The target was a nucleotidyltransferase domain-containing protein from a Patescibacteria bacterium.

Target sequence: MSEILTKNQLNKLCKKYHINVIYLFGSRAENKATSQSDYDFAVLLDEKVKEKEYGQYQINIISELLILIKTERIDLIILNNKKNPLLLKYNIIKQGKVLYEKNKDERVYLEVDILRRWFDWQYFEEMWGNIYIKQMAKGKIF

Starting minibinder: MSRVEELRRAVERIRERKLGGSPRELADEFLRLYAKASDEDRKILIDAMEEGIKEFARIKRRRQ

Folding the sequences together gives this model.
């Protein structure tokens, strides 16, 4: 099985655009892709990249990936963007493949933060949310 | 015992020790295990945690 990008291609891309982590996710990461499936990438940019620059970085990185992969269908998520839904970030961690990491400890800390928020919410909804709502209805809480 | 079964057991023991505890305590202990694991093990741990949450929900429904 050939890789989507070589290690040299990934190193050059990430150095040029200050990328600390790249994930491949979606159907391509799950081996469920067709020839018309998008390549779904998520990148974590270095902290020195300002929020106002995210859009330009997204455009430039997509343009380079289109050339390197020779496809017309790339979607790219800037993980630094605080507006990303938590479910999206969780799915990237759960189902994605790490294509590049500059520092493993930094990637793991990112993943721990996302998972903490996701599992706190899921466990609260499944376990405590129903109990809380039931007790509110009985007047025991609030 | 396979590596997958070992990791599923580890998550199960966390859940068993934290019965009656808060969801935050469960998440904290799981995440300590996650942070120290290898990349291969991390994927298994996520799957195991999801299964544990689903099983807990089934048990809760039966008690209603």
């Amino acid at each position: 099985m050939s890789e989507i990008l070589t290690k040299n291609q990934l190193n050059k891309l990430c150095k040029k655009y200050h990328i600390n982590v790249i994930y491949l996710f979606g159907s391509r990461a799950e081996n469920k892709a067709t020839s018309q499936s998008d390549y779904d990438f998520a990148v974590l940019l270095d902290e020195k990249v300002k929020e106002k620059e995210y859009g330009q970085y997204q455009i430039n990185i997509i343009s380079e990936l289109l050339i390197l992969i020779k496809t017309e269908r790339i979607d790219l998520i800037i993980l630094n963007n605080k507006k990303n839904p938590l479910l999206l970030k969780y799915n990237i961690i759960k189902q994605g493949k790490v294509l590049y990491e500059k520092n493993k400890d930094e990637r793991v800390y990112l993943e721990v933060d996302i998972l903490r928020r996701w599992f706190d919410w899921q466990y609260f909804e499944e376990m405590w949310g129903n109990i809380y709502i039931k007790q509110m209805a009985k007047g025991k809480i609030f | 015992m396979s590596r997958v079964e070992e990791l599923r057991r580890a998550v199960e023991r966390i859940r068993e020790r934290k019965l009656g505890g808060s969801p935050r305590e469960l998440a904290d202990e799981f995440l300590r295990l996650y942070a120290k694991a290898s990349d291969e093990d991390r994927k298994i741990l996520i799957d195991a945690m999801e299964e544990g949450i689903k099983e807990f929900a089934r048990i809760k429904r039966r008690r209603q």

All structures here were modeled, and every binding outcome is a prediction drawn from them, not a measurement.

## Mutant 1

Mutating binder Arg24 to Ala and Glu50 to Asn seemed to leave predicted affinity about where it was. In helix 2, Ala24 gave up a salt bridge to target Asp120 but escaped the like charge of target Arg116. In helix 3, Asn50 kept the hydrogen bond to target Tyr90 and lost the salt bridge to target Lys94. The binder shifted, bringing its Val11 against target Trp128 and Tyr132, so gains may have offset losses. The starting design remained the template.

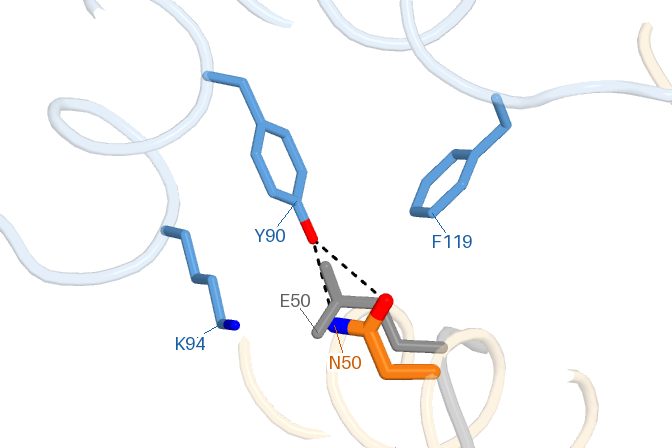
Glu50 to Asn near target Tyr90 and Lys94, with the old binder laid onto the new pose (old side chain gray, new orange, target residues blue). The close-ups each come from a single predicted structure, whose polar contacts are dashed; the discussion ignores those that don't recur across predictions.

## Mutant 2

Put simply, changing binder Tyr34 to Ile and Asp39 to Trp was predicted to make it stick far less tightly. Tyr34 had hydrogen-bonded to target Glu111 and rested against Val112 and Leu115, while Asp39 had formed salt bridges with target Lys104 and Arg107. Neither replacement could supply the same polar interactions. The mutant could not be placed reliably on the target, and both mutations were dropped.

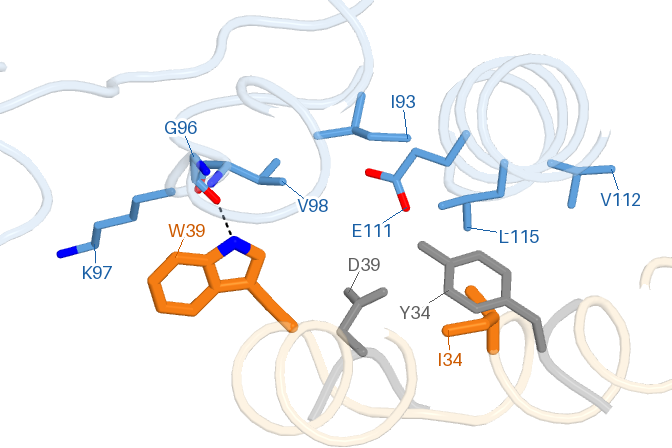
Tyr34 to Ile and Asp39 to Trp, with target Ile93, Glu111, Val112 and Leu115.

## Mutant 3

When binder Ser22 to Lys was modeled, the complex was about as stable as before. The pose moved, but neither side chain at this loop position made a lasting contact with the target. The template was kept.

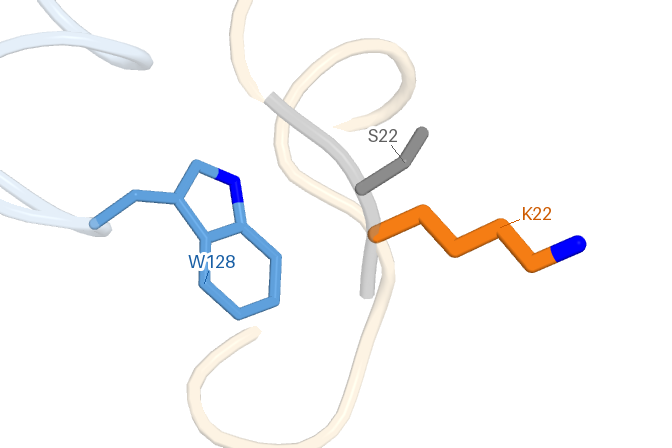
Ser22 to Lys, with target Trp128.

## Mutant 4

With binder Tyr34 to Ser, affinity was expected to fall steeply, and no trustworthy pose emerged. Serine retains a hydroxyl but is probably too short to reach target Glu111, and has no ring to cover target Val112 and Leu115. Losing Tyr34 might therefore also account for mutant 2, although Asp39 to Trp was never tested alone. Tyr34 stayed.

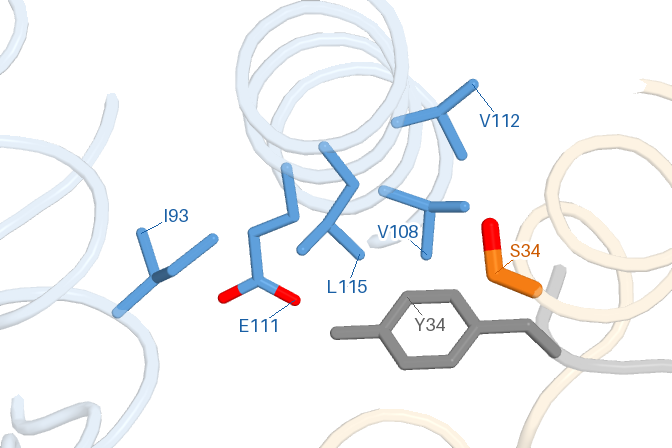
Tyr34 to Ser, with target Glu111, Val112 and Leu115.

## Mutant 5

The binder carrying Pro23 to Phe and Ile53 to Ala was predicted to bind about as strongly as the template. In a shifted pose, position 23 moved from target Tyr123 to Trp128, and position 53 traded target Phe119, Tyr123 and Glu126 for Met127. Binder Ala27 and Leu31 now met target Phe119, perhaps compensating for the missing isoleucine. Neither mutation was kept.

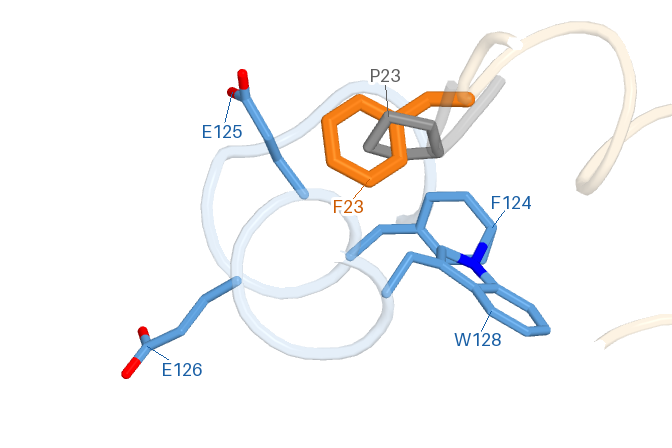
Pro23 to Phe near target Phe124 and Trp128, with the old binder laid onto the new pose.

## Mutant 6

Binder Ile53 to Glu appeared to leave computed affinity much the same. The charged side chain abandoned isoleucine's contacts with target Phe119, Tyr123 and Glu126 and found no stable partner. Again the binder shifted and its Ala27 and Leu31 reached target Phe119, suggesting that repositioning absorbed the loss. The template retained Ile53.

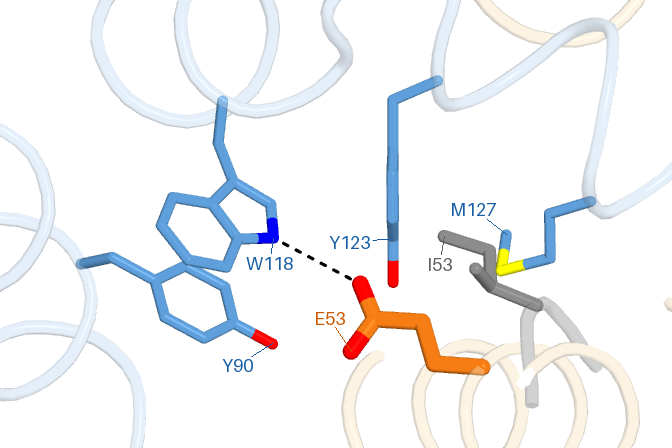
Ile53 to Glu near target Tyr123 and Met127, with the old binder laid onto the new pose.

## Mutant 7

In short, Lys60 to Gln left the binder sticking about as before in the prediction. Late in helix 3, lysine had lain against target Met127, whereas glutamine only grazed target Asn130. That packing apparently mattered little here, and the mutation was set aside.

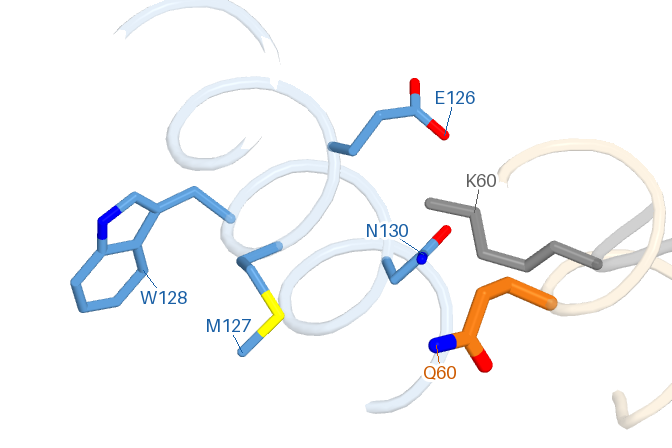
Lys60 to Gln, with target Met127 and Asn130.

## Mutant 8

Modeling binder Ile46 to Val left the stability of the complex essentially unaffected. Although one carbon smaller, valine still reached target Tyr90, Lys94 and Leu115 from helix 3, which probably explained the tolerance. The template did not change.

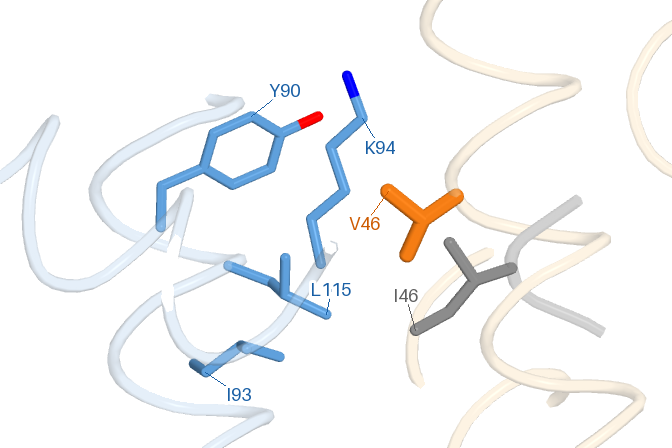
Ile46 to Val, with target Tyr90, Lys94 and Leu115.

## Mutant 9

With binder Ala27 to Leu, affinity was expected to increase. Alanine, in helix 2, had only brushed target Asp120, but leucine settled against both Asp120 and Phe119. Binder Phe30 also gained target Leu115, and binder Glu50 gained target Phe119, though some packing elsewhere was lost. The longer hydrophobic side chain plausibly filled space beside the target's aromatic ring. This mutant became the template.

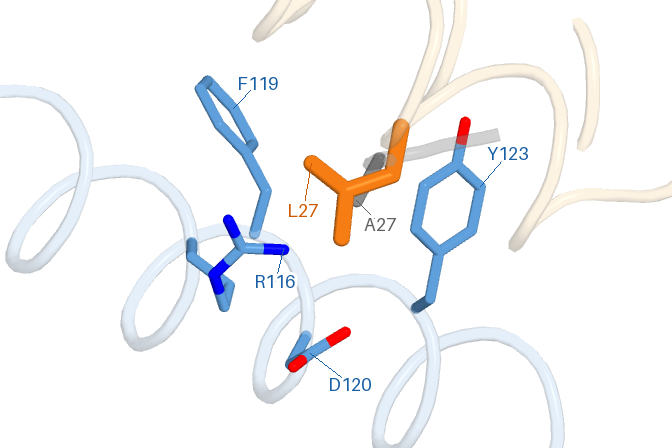
Ala27 to Leu, with target Phe119 and Asp120.

## Mutant 10

The binder with Leu31 to Phe and Ala35 to Val was computed to bind about as well as the new template. Phe31 occupied leucine's patch of target Val112, Leu115 and Arg116, while Val35, like alanine, hardly reached target Val108 and Val112. The added bulk on helix 2 found no new partners, and neither mutation was carried forward.

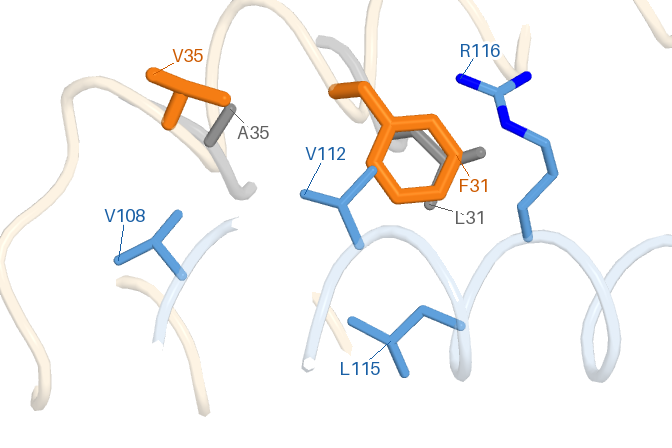
Leu31 to Phe and Ala35 to Val, with target Val108, Val112, Leu115 and Arg116.

## Mutant 11

Binder Leu26 to Arg and Phe30 to Trp seemed to make little difference to predicted affinity. Leu26 had only skimmed target Tyr123, so little was likely lost when arginine made no lasting contact. Despite a shifted pose, Trp30 covered target Leu115 and Phe119 as phenylalanine had. The template stood.

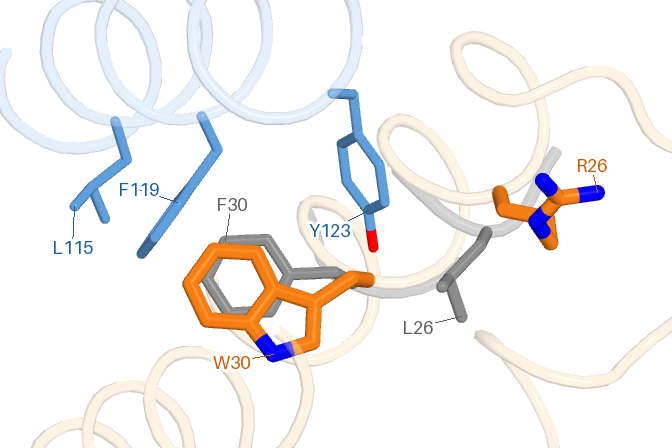
Leu26 to Arg and Phe30 to Trp, with target Leu115, Phe119 and Tyr123.

## Mutant 12

Simply put, Leu31 to Phe alone was predicted to leave the binder holding on much as before. The ring again lay against target Val112, Leu115 and Arg116. Binder Glu50 and Ile53 picked up target Gln122, while binder Leu27 lost target Asp120, possibly an even trade. Leu31 was retained.

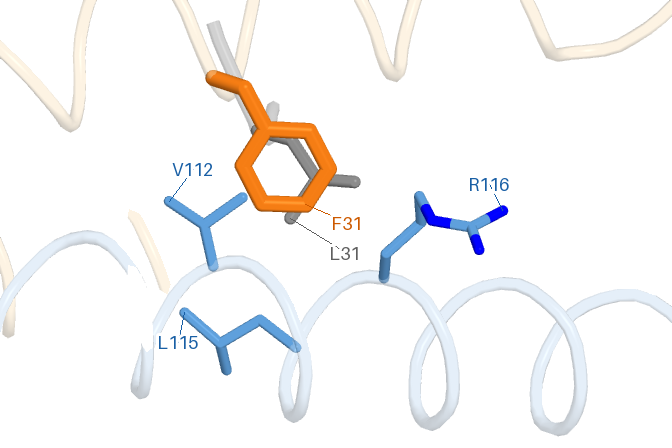
Leu31 to Phe, with target Val112, Leu115 and Arg116.

## Mutant 13

When binder Leu27 to Val was modeled, the complex was about equally stable. Valine let go of target Asp120 but still met Phe119, suggesting that hydrophobic contact with this ring was the useful part of replacing alanine. Leu27 stayed in the template.

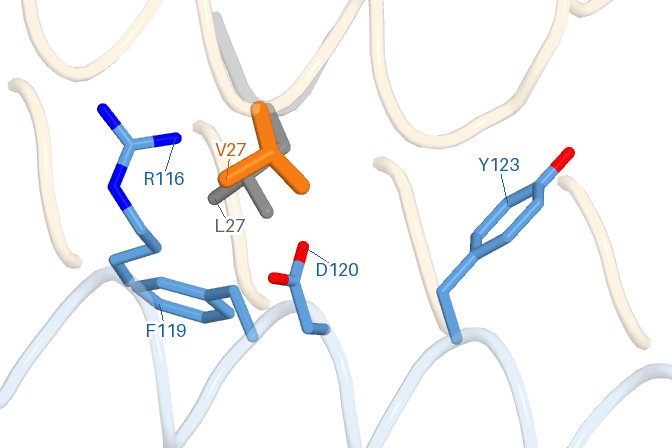
Leu27 to Val, with target Phe119 and Asp120.

## Mutant 14

With binder Ala35 to Val alone, affinity was expected to stay put. Both side chains sat at the fringe of target Val108 and Val112, so the extra methyl groups probably buried little surface. The mutation was not adopted.

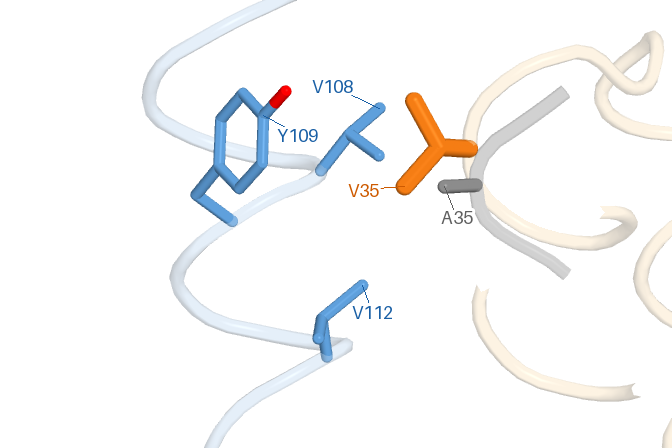
Ala35 to Val, with target Val108 and Val112.

## Mutant 15

The binder bearing Lys60 to Arg roughly matched the template in predicted binding. Lysine had only glanced off target Asn130, and arginine made no persistent contact, so neither positive side chain appeared to contribute much. The template was unchanged.

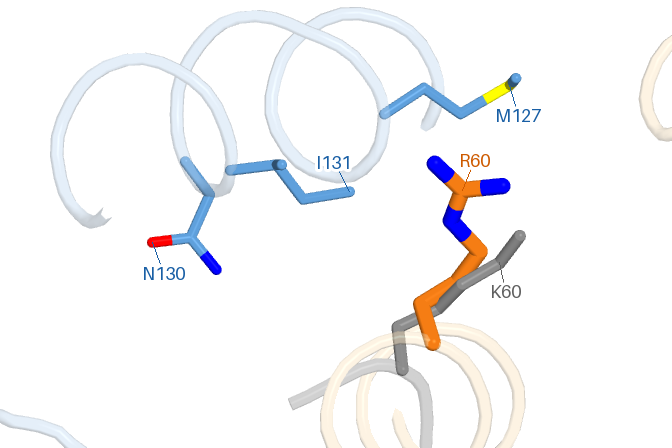
Lys60 to Arg, with target Met127 and Asn130.

## Mutant 16

Binder Phe30 to Trp alone appeared to leave modeled affinity where it was. The larger ring kept target Leu115 and Phe119, but binder Leu31 and Ile46 both lost touch with that leucine. Tryptophan may have merely redistributed the packing, and it was not kept.

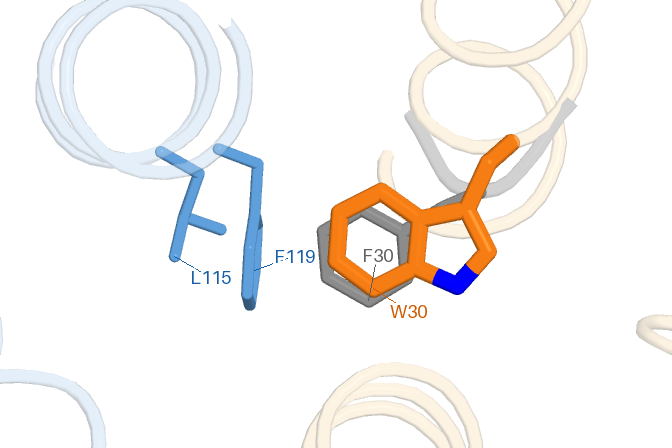
Phe30 to Trp near target Leu115 and Phe119, with the old binder laid onto the new pose.

## Mutant 17

Put simply, Pro23 to Phe with Lys60 to Gln was predicted to make the binder stick far more tightly. Proline had contacted target Tyr123, whereas phenylalanine lay against both Tyr123 and Phe119, forming an aromatic cluster. Gln60 rested on target Met127, where lysine had just grazed Asn130. Binder Glu50 and Ile53 also engaged target Gln122.

Neither mutation was tested alone on this template, so neither could take sole credit. Both had appeared without predicted benefit in mutants 5 and 7, suggesting that they depended on each other or on surrounding binder residues such as Leu27 and Ile53. The double mutant became the template.

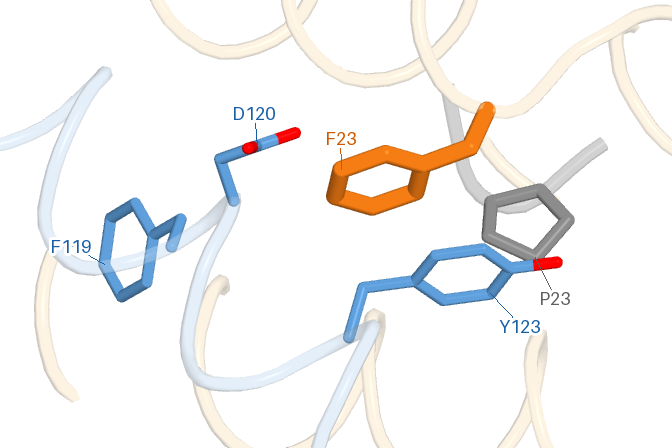
Pro23 to Phe, with target Phe119 and Tyr123.

## Mutant 18

When binder Leu31 to Glu and Lys54 to Arg were modeled, the complex was destabilized. Glu31 formed a salt bridge with target Arg116 but lost target Leu115, and binder Asp28 lost its own bridge to that arginine. Arg54 turned packing against target Glu126 into a salt bridge. Placing a carboxylate on a largely hydrophobic patch may have cost more than the new pairings returned, though the mutations were not separated. Both were discarded.

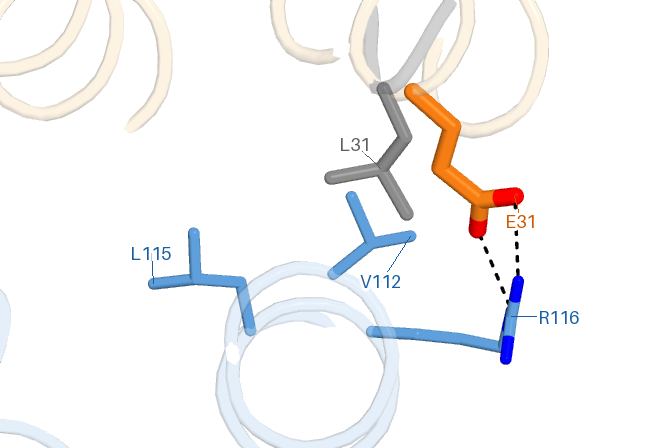
Leu31 to Glu, with target Val112, Leu115 and Arg116.

## Final design and target preferences

The best design was mutant 17, carrying Pro23 to Phe, Ala27 to Leu and Lys60 to Gln. It was predicted to bind far better than the start, with a confidently modeled interface.

Final sequence: MSRVEELRRAVERIRERKLGGSFRELLDEFLRLYAKASDEDRKILIDAMEEGIKEFARIQRRRQ

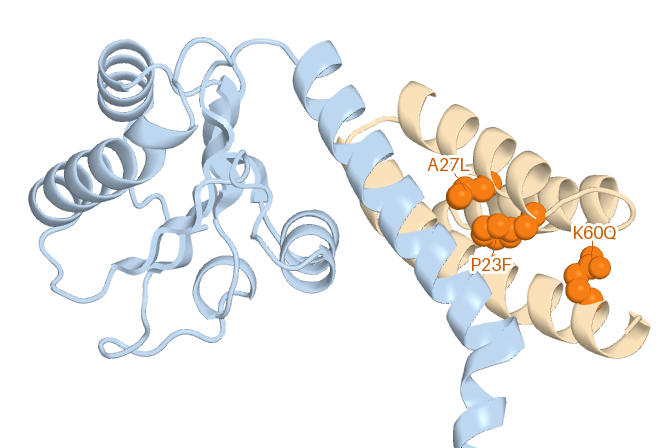
The final complex, with the target pale blue, the binder pale orange and side chains differing from the start as orange spheres.

The predictions favored a hydrophobic face on binder helix 2. This meant leucine or valine at 27 against target Phe119, leucine or phenylalanine at 31 against target Val112 and Leu115, and phenylalanine at 23 against target Phe119 and Tyr123, accompanied by glutamine at 60. They strongly favored keeping binder Tyr34, whose ring supplied packing and whose hydroxyl could reach target Glu111.

On helix 3, the favored design set a branched hydrophobic residue at 46 against target Tyr90 and Leu115. Binder Asp39 paired with target Lys104 and Arg107, binder Glu50 with target Lys94, and binder Lys43 with the target backbone, although none of these pairings was tested in isolation.

The predictions argued against replacing binder Tyr34 and, less certainly, against a negative charge at 31. Extra bulk at binder positions 30, 31 and 35 brought no predicted gain, whereas the improved designs extended hydrophobic contact around target Phe119.